The target is a ThiS family protein from an unclassified member of the Methanoregulaceae; the sequence shown may be one domain of it.

Target sequence: MKITVRMFGRFKQQFWDRKEVSVSEGATVMVALEEVISAFQEGRTTLFDDKGQVRNHIILMVNQKRISHAECGSVVLHDGDELAVLPPVAGG

The binder is a 67-residue minibinder with three helices.

Starting binder sequence: MTFKEISALFDAVEDPEFAKGGRQYLRNARQEILNSKDYLSKEDRETLLDQLDYAFEIFENRLKEYQ

Modelled complex:
Amino acid sequence: MKITVRMFGRFKQQFWDRKEVSVSEGATVMVALEEVISAFQEGRTTLFDDKGQVRNHIILMVNQKRISHAECGSVVLHDGDELAVLPPVAGG
Amino acid sequence: MTFKEISALFDAVEDPEFAKGGRQYLRNARQEILNSKDYLSKEDRETLLDQLDYAFEIFENRLKEYQ
């Protein structure tokens, strides 16, 4: 199946703006993120910490609805879904 | 604008009560970011503006659902 992955802000420079990504049927958000970095190995440290968890303050949205990092392993994607990845901002 | 503020914004756009005045709230947030050149880097401002544009997109889609 194919999903659309959208990158925002500084991630557009590190990755791309949006890309259609092919994943297995029944893939979770975590599987989709692993697929994104498989084609771009420098991307692993951008998205994941040393423990294999999504880095703090990255916001994840599926079809414009926010999901928590804890849900990445259980939220199942479907053909035509949008996964948005919003970078942390060095605030305040 | 901090991470907590932008994170709260993405929660707020899902609330039906946000439809009342939410567009003006988003416009005000955009202006605040544009006026932040003295304490935010250009890269951080551009990232915040891009994320805010996505919040606008979500808000407009929610309005269509509400009629």

Structures and binding effects alike are computed here, not measured, so whether any of these designs really binds is unknown.

The site on the target has a greasy center and a charged rim. The center lies on strands and includes F8, I59, M61, A84 and L86. Around it stand the basic residues R6, R10, K12, K65 and R66, with one acid, E82, among them. A loop running from P87 to G92 forms another edge.

The binder covers this site with helices 1 and 3. In the starting model, binder F3 and F10 on helix 1 pack against the strands, while S7, D11 and E14 meet target R66. On helix 3, binder E43, D44, T47 and D50 face target G9, R10 and K12. Binder Y54 reaches the greasy center, and E57, I58 and N61 lie near target Q64.

Each trial below made one or more changes to the reference, the best design so far. The starting design was the first reference.

### Trial 1: T47A + D50Q

T47A + D50Q was computed to be unfavorable compared with the starting design, so the reference stayed as it was. Both residues sit on helix 3. In the reference, the T47 side chain hydrogen-bonded to the backbone of target R10, and D50 paired with target K12 while hydrogen-bonding to the backbone of G9. The changed design had no reliably predicted placement, so its new contacts cannot be read. A likely reason is lost polar contact: alanine cannot make a side-chain hydrogen bond, and neutral glutamine cannot form a salt bridge with K12.

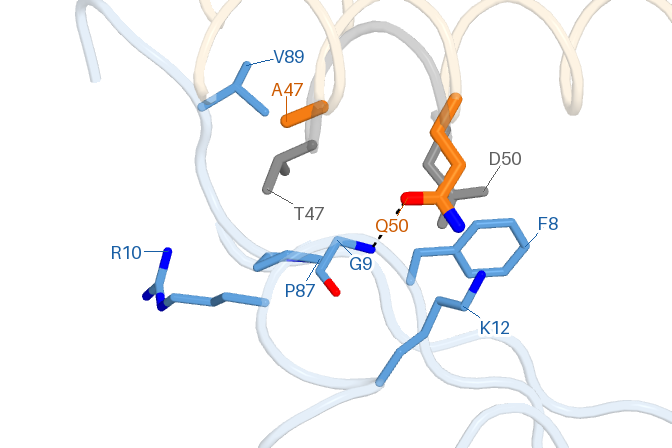
Close-up of T47A and D50Q near target F8, G9, R10, K12, P87 and V89, with the old side chains in gray, the new ones in orange and the target's residues in blue. In every panel, a dashed line is a polar contact in that particular model; the text follows the consensus of the predictions, so the two can differ.

### Trial 2: Y54W + E57D

With Y54W + E57D, binding was computed to be unfavorable against the same reference, which was kept. Binder Y54 had packed on target R6, F8, M61, Q64, A84 and L86 and hydrogen-bonded to E82. One helical turn on, E57 had paired with target R6 and hydrogen-bonded to Q64, despite lying close to the like-charged E82. The model gave no dependable position for the altered binder. Aspartate keeps the negative charge but is shorter than glutamate, which may have weakened its reach; the two changes cannot be separated here.

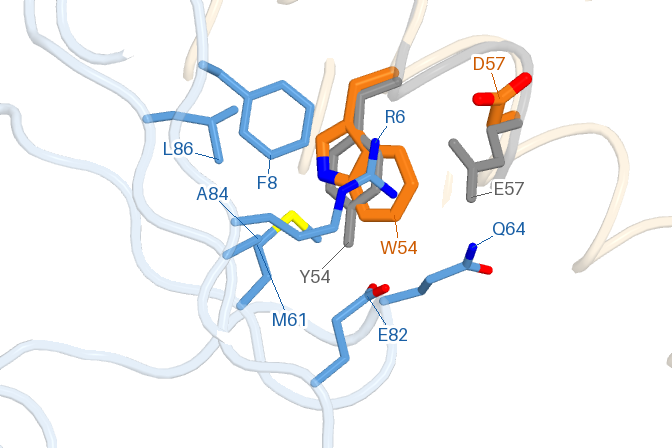
Close-up of Y54W and E57D beside target R6, F8, M61, Q64, E82, A84 and L86.

### Trial 3: T47F + Y54M

T47F + Y54M was computed to be strongly unfavorable, and the reference did not change. The first change replaced a small polar residue near target G9 and R10 with a large aromatic one. The second replaced the central tyrosine with a flexible, nonpolar side chain. No trustworthy arrangement of the pair came out of the model. Phenylalanine and methionine both lack a side-chain hydroxyl, so the hydrogen bonds to the R10 backbone and to E82 could not be kept, which probably contributed.

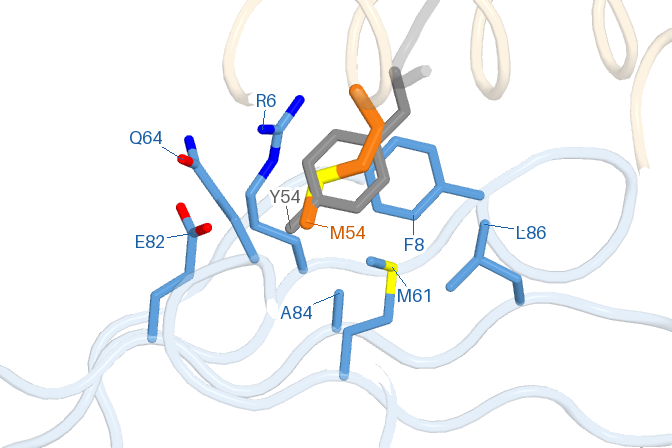
Close-up of Y54M with target R6, F8, M61, Q64, E82, A84 and L86.

### Trial 4: D44V + Y54W

The pair D44V + Y54W was computed to be unfavorable relative to the starting design, still the reference. This time the interface could be read. Tryptophan at 54 kept all of tyrosine's packing partners on the target but lost the hydrogen bond to E82. Binder D44 had formed a salt bridge with target R10; valine made only marginal contact with V89 and A90. Elsewhere, E14 and E57 each lost a hydrogen bond, while I58 gained packing on M61. The likeliest reason is that lost polar and charged contacts outweighed the packing that remained.

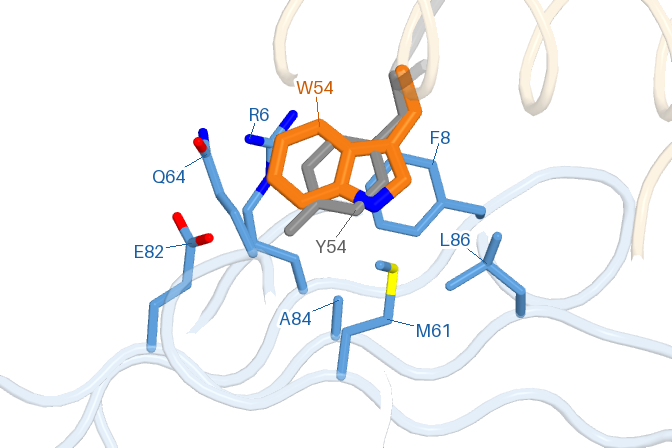
Close-up of Y54W against target R6, F8, M61, Q64, E82, A84 and L86.

### Trial 5: T47Q + I58F

T47Q + I58F was computed to be strongly unfavorable, leaving the reference in place. Binder T47 had packed on target G9 and bonded to the backbone of R10, while I58 had packed on Q64. Both replacements are larger than the originals. The predicted placement was too uncertain to show what they touched. Added bulk at a close-fitting surface is one possible cause, but neither change was tested alone.

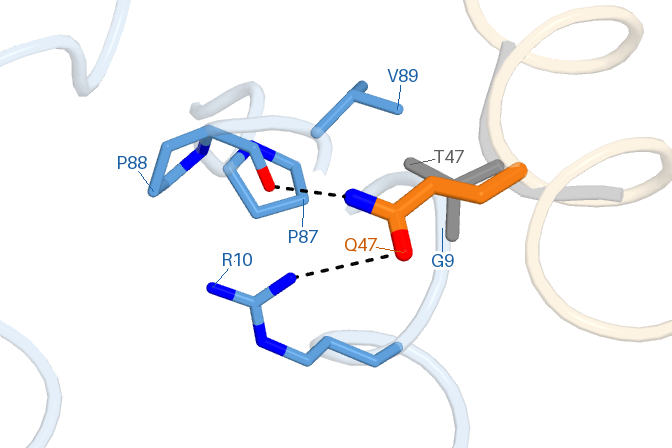
Close-up of T47Q near target G9, R10, P87, P88 and V89.

### Trial 6: E14N + Q51M

E14N + Q51M was computed to be favorable, and both changes were carried into a new reference. On helix 1, E14 had packed on target K65 and hydrogen-bonded to the backbone of R66; N14 instead bonded to the backbone of Q64. On helix 3, Q51 had packed on target L86 and bonded to the backbone of P87. M51 gave up that hydrogen bond and packed on both L86 and P87. A nonpolar side chain plausibly suits this greasy spot, though the pair must share the credit.

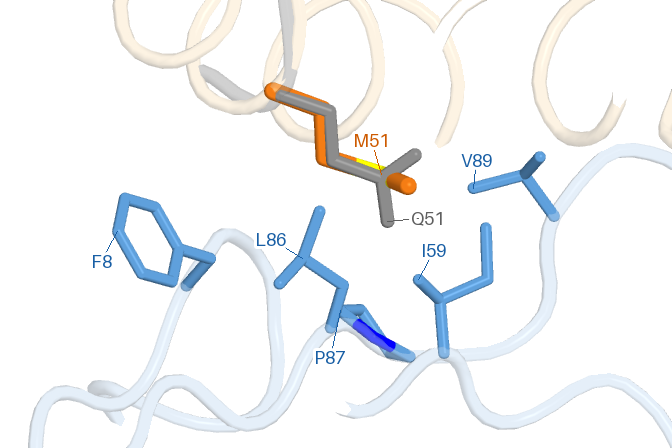
Close-up of Q51M beside target F8, I59, L86, P87 and V89.

### Trial 7: F3Q + S7I + E43Q + T47D

Adding F3Q + S7I + E43Q + T47D to the new reference was computed to be favorable, so all four were kept. Binder F3 had packed on target H57 and I59; Q3 touched H57 and V89 and bonded to the backbones of both. I7 exchanged serine's hydrogen bonds with R66 for packing on I59 and R66. Q43 still packed on R10 but lost glutamate's salt bridge. D47 kept the hydrogen bond to the R10 backbone and added a salt bridge with R10, as well as packing on R10 and P87. The new charge pairing at 47 is a reasonable explanation, but no single change was isolated.

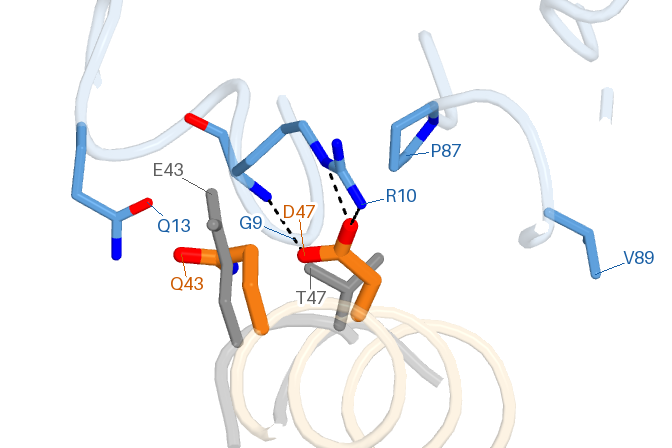
Close-up of E43Q and T47D with target G9, R10, Q13, P87 and V89.

### Trial 8: Q3D + I6H + D11E + Y54E

The group Q3D + I6H + D11E + Y54E was computed to be strongly unfavorable, and the reference was retained. Before the changes, binder Q3 bonded to the backbones of target H57 and V89, I6 packed on V89, D11 paired with R66, and Y54 filled the greasy center. The model could not place the new version with confidence. Glutamate at 54 would bring negative charge to a largely nonpolar patch that also holds E82, a likely penalty. The other three changes may have added to it.

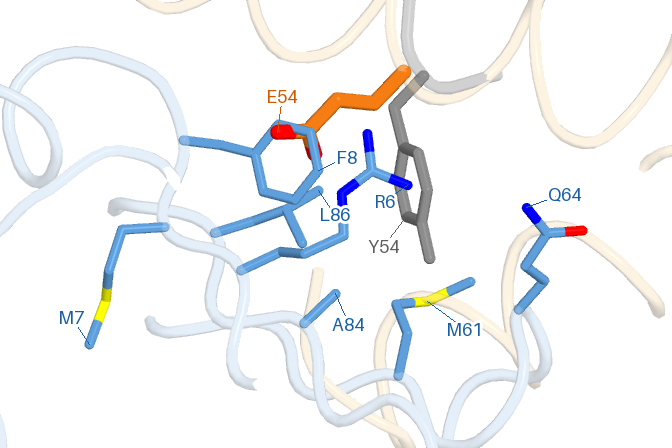
Close-up of Y54E, laid onto the earlier design's pose, near target R6, M7, F8, M61, Q64, A84 and L86.

### Trial 9: I6M + F10V + I58Q + N61Y

I6M + F10V + I58Q + N61Y was computed to be unfavorable, so none of the four was kept. Binder M6 still packed on target V89. V10 held M61 but lost L86, touching R66 instead. At 58, packing on Q64 gave way to a hydrogen bond with its backbone; at 61, a hydrogen bond to Q64 gave way to packing. Although unchanged, Y54 lost its hydrogen bond to E82 and its packing on R6. The disturbed tyrosine contacts may explain the result, but they cannot be traced to one change.

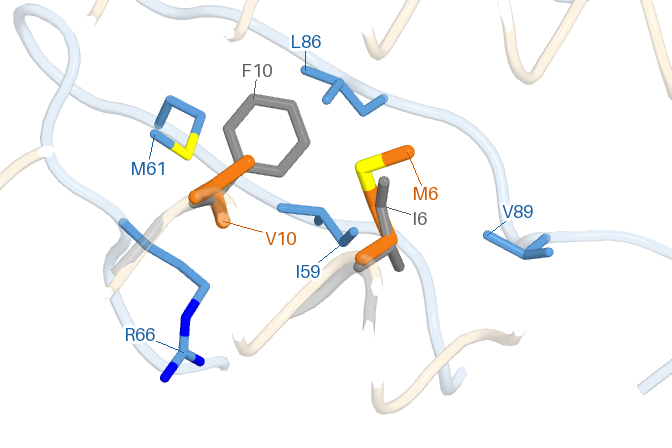
Close-up of I6M and F10V against target I59, M61, R66, L86 and V89.

### Trial 10: D38S + L40K + Y66W

D38S + L40K + Y66W was computed to be favorable, and all three joined the reference. None of these positions had a steady contact with the target before or after. D38 and L40 lie in a loop, and Y66 sits near the end of helix 3. The one interface gain was at unchanged binder R62, whose side chain now hydrogen-bonded to the backbone of target N63. The contacts do not show how the changes produced the benefit.

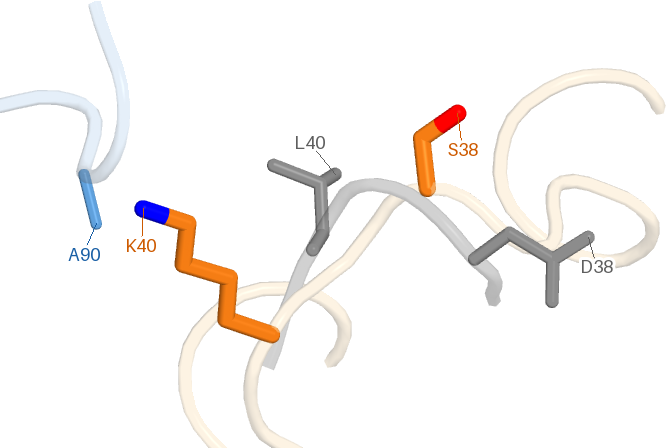
Close-up of D38S and L40K, with target A90 drawn.

### Trial 11: M1F + L48M

M1F + L48M was computed to be unfavorable against the updated reference, which remained. Binder M1 had only grazed target V89, and F1 made no steady contact. On helix 3, M48 packed on V89 just as L48 had. With so little altered at the interface, the contacts leave the loss largely unexplained.

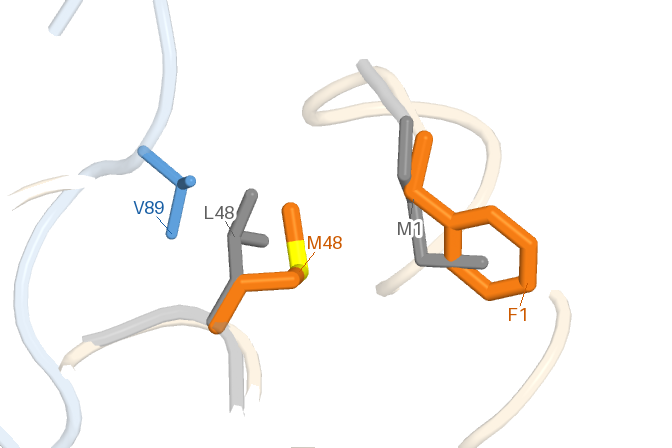
Close-up of M1F and L48M around target V89.

### Trial 12: Q3F + I7N + D47T

Q3F + I7N + D47T was computed to be unfavorable, and the reference kept Q3, I7 and D47. F3 packed on target H57 and I59 but lost the hydrogen bonds to the H57 and V89 backbones. N7 bonded to R66 and no longer touched I59. T47 kept its hydrogen bond to the R10 backbone but not the salt bridge. Some packing was gained elsewhere, including F10 on I59. Losing the negative charge opposite R10 probably mattered, though three changes were made together.

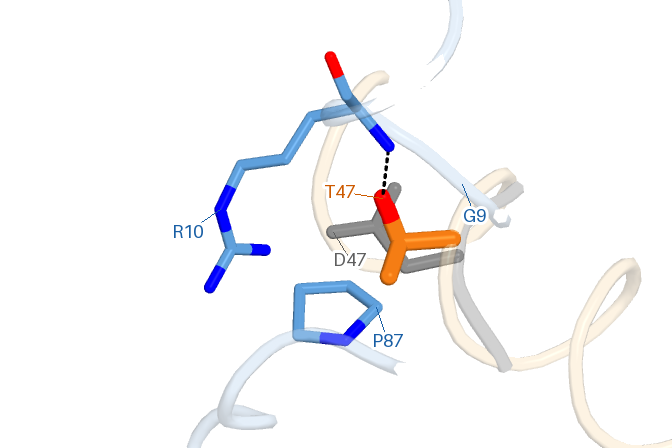
Close-up of D47T near target G9, R10 and P87.

### Trial 13: I6V + Q43D

For I6V + Q43D, the computed effect was neither favorable nor unfavorable to any meaningful degree, and the reference was left unchanged. V6 packed on target V89 as I6 had. D43 only brushed R10, where Q43 had packed. Valine is a close, nonpolar relative of isoleucine, which fits the small effect at that contact. Aspartate's charge could in principle suit R10, but no salt bridge appeared.

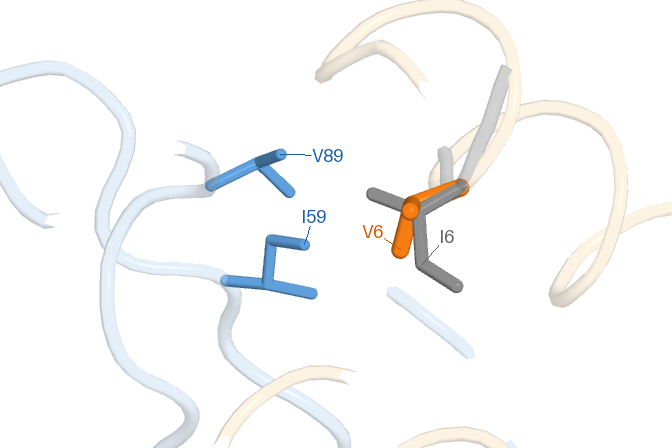
Close-up of I6V with target I59 and V89.

### Trial 14: F10L + L48M

F10L + L48M was computed to be favorable, and both changes entered the reference. F10 had packed on target M61 and L86; L10 packed on I59 and M61. M48 again matched leucine's packing on V89. The binder's first residue now formed a backbone-to-backbone hydrogen bond with target G92, and S38 and Y39 packed on the glycine-rich end of the loop. In exchange, I6 lost V89, while D47 and M51 lost P87. Leucine plausibly suits the site because it stays nonpolar and touches two strand residues, but the pair was not separated.

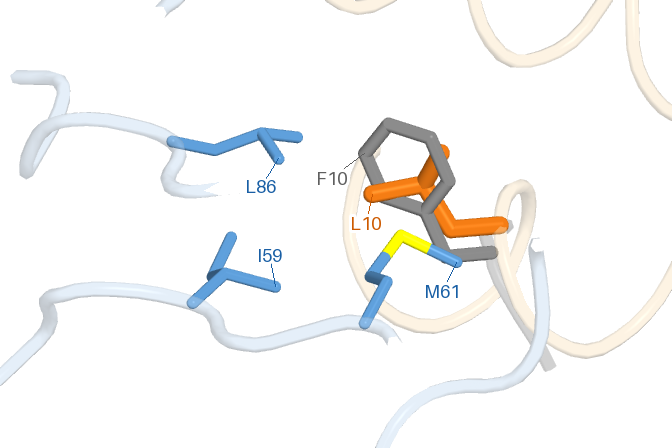
Close-up of F10L beside target I59, M61 and L86.

### Trial 15: D44Q + Y54I

D44Q + Y54I was computed to be strongly unfavorable, so D44 and Y54 stayed in the reference. Q44 exchanged the salt bridge with target R10 for a hydrogen bond to the V89 backbone. I54 packed only on F8, losing tyrosine's other packing partners and the bond to E82. The contacts that M1, S38 and Y39 made with G91 and G92 also vanished. Isoleucine is nonpolar but smaller than tyrosine and has no hydroxyl, so it probably left much of the center poorly covered.

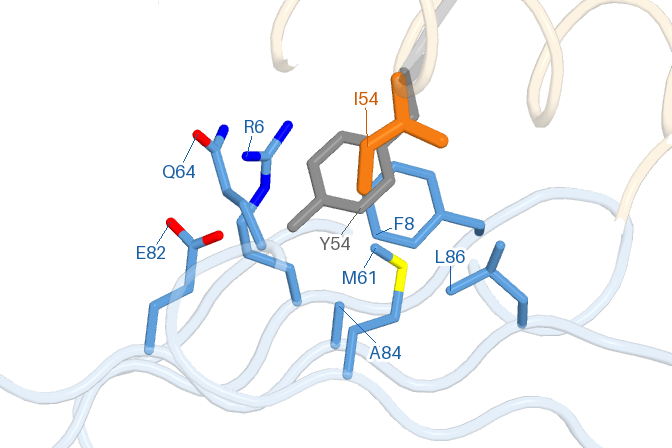
Close-up of Y54I near target R6, F8, M61, Q64, E82, A84 and L86.

### Trial 16: D50Y + I58Q + R62W

D50Y + I58Q + R62W was computed to be strongly unfavorable, and the reference carried on unchanged. D50 had paired with target K12 and bonded to the G9 backbone, I58 had packed on Q64, and R62 had bonded to the N63 backbone. No reliable pose was available to show what replaced them. Tyrosine at 50 is bulkier and lacks aspartate's charge, so losing the K12 pairing is a likely part of the problem.

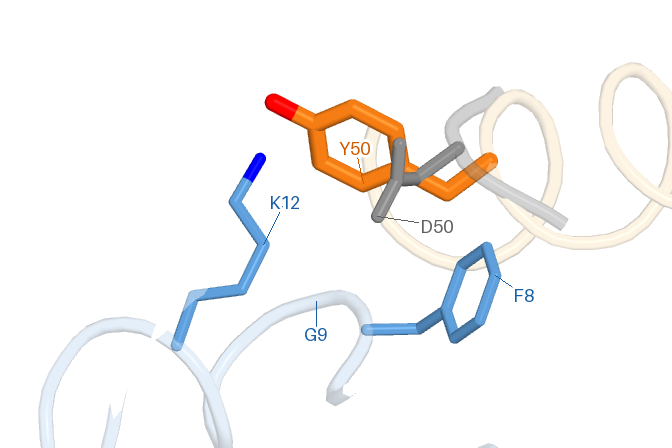
Close-up of D50Y with target F8, G9 and K12.

### Trial 17: M1T + R62Y

M1T + R62Y was computed to be strongly unfavorable relative to the reference, which was kept. T1 made no steady contact, so the backbone hydrogen bond with target G92 was gone. Y62 also touched nothing steadily, where R62 had bonded to the N63 backbone. I6, D47 and M51 regained packing on the loop at V89 or P87. The two lost hydrogen bonds may account for part of the drop, but its size is not obvious from the contacts.

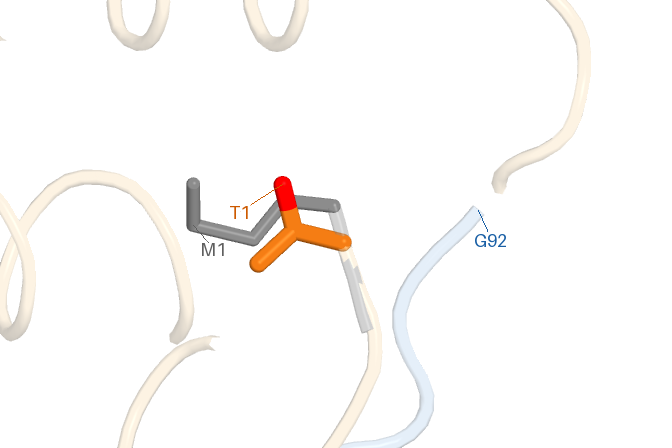
Close-up of M1T beside target G92.

### Trial 18: M1T + I58T

M1T + I58T was computed to be unfavorable, leaving M1 and I58 in the reference. T1 again lost the backbone hydrogen bond, only grazing target V89 and G92, and Y39 no longer packed on G91 or G92. T58 still packed on Q64. Small gains appeared at I6, D44 and D47. The weakened hold on the glycine-rich loop is a plausible reason, although I58T could also have contributed.

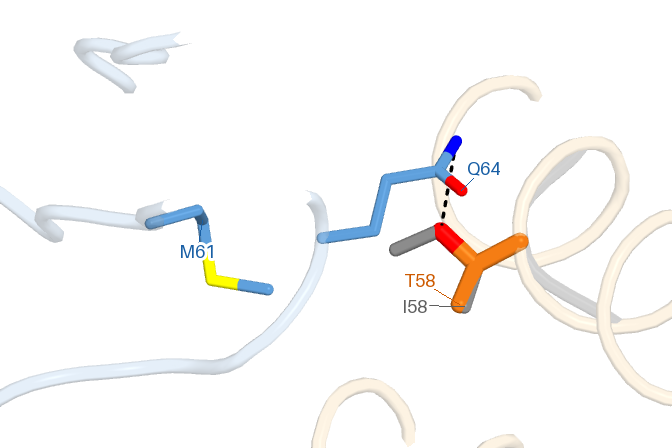
Close-up of I58T with target M61 and Q64.

### Trial 19: Y54L + E57Y + I58L + R62Q

Y54L + E57Y + I58L + R62Q was computed to be strongly unfavorable, and the reference was not replaced. L54 kept only F8 and L86 from tyrosine's set of target contacts. Y57 lost the salt bridge with R6 and the hydrogen bond to Q64. L58 packed on M61 and Q64, and its backbone bonded to Q64, but Q62 merely grazed Q64 and N61 lost its bond there. Reduced coverage of the center and the missing charge pair likely outweighed the gains at 58.

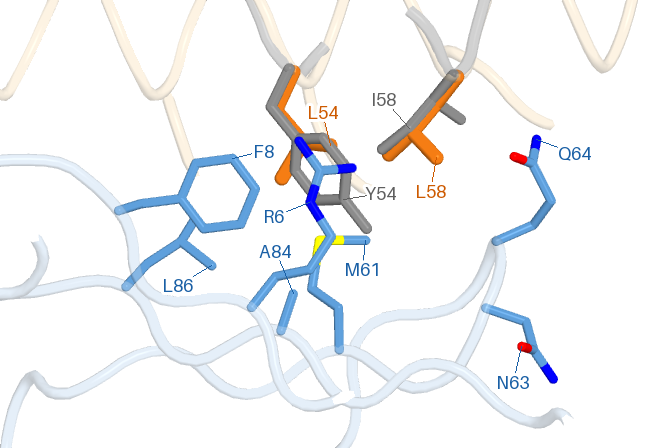
Close-up of Y54L and I58L near target R6, F8, M61, N63, Q64, A84 and L86.

### The final design

The best design is the reference set in trial 14, predicted to bind far better than the starting design. It carries F3Q, S7I, F10L, E14N, D38S, L40K, E43Q, T47D, L48M, Q51M and Y66W.

Final binder sequence: MTQKEIIALLDAVNDPEFAKGGRQYLRNARQEILNSKSYKSKQDREDMLDMLDYAFEIFENRLKEWQ

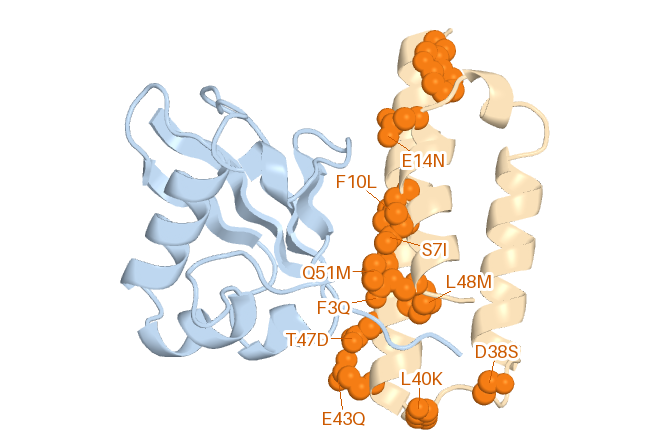
The whole final complex, with the target in pale blue, the binder in pale orange and the side chains that differ from the start shown as orange spheres.

### What this target wants from a binder

The predictions favor an aromatic residue with a hydroxyl at binder position 54. Tyrosine covers the greasy center and reaches E82, and every trial that replaced it, with W, M, E, I or L, came out worse. Each included other changes, so the full cost of losing Y54 is uncertain.

They also favor negative charge along helix 3 facing the basic rim: D44 and D47 toward R10, D50 toward K12, and E57 toward R6. Replacing D44, D50 or E57 never helped, again always in company. At 47, aspartate arrived in a favorable group, and returning to threonine was part of an unfavorable one. Position 43 seems less demanding, since glutamine was accepted and aspartate brought no clear gain.

Nonpolar side chains of moderate size appear to suit positions 7, 10 and 51, which meet the strands and nearby loop. Methionine at 48 is less certain, having appeared in one unfavorable pair and one favorable one. At position 3, glutamine's polar contacts with H57 and V89 look preferable to phenylalanine or aspartate. I58 is best left alone: F, Q, T and L all featured in losing groups.

At the edges, the predictions favor keeping M1 near G92 and R62 near N63. The things to avoid are an acid in the greasy center, lost charge opposite R10 or K12, and bulky replacements at 47 or 50. Finally, the gain from D38S, L40K and Y66W is a reminder that contacts alone do not explain every predicted improvement.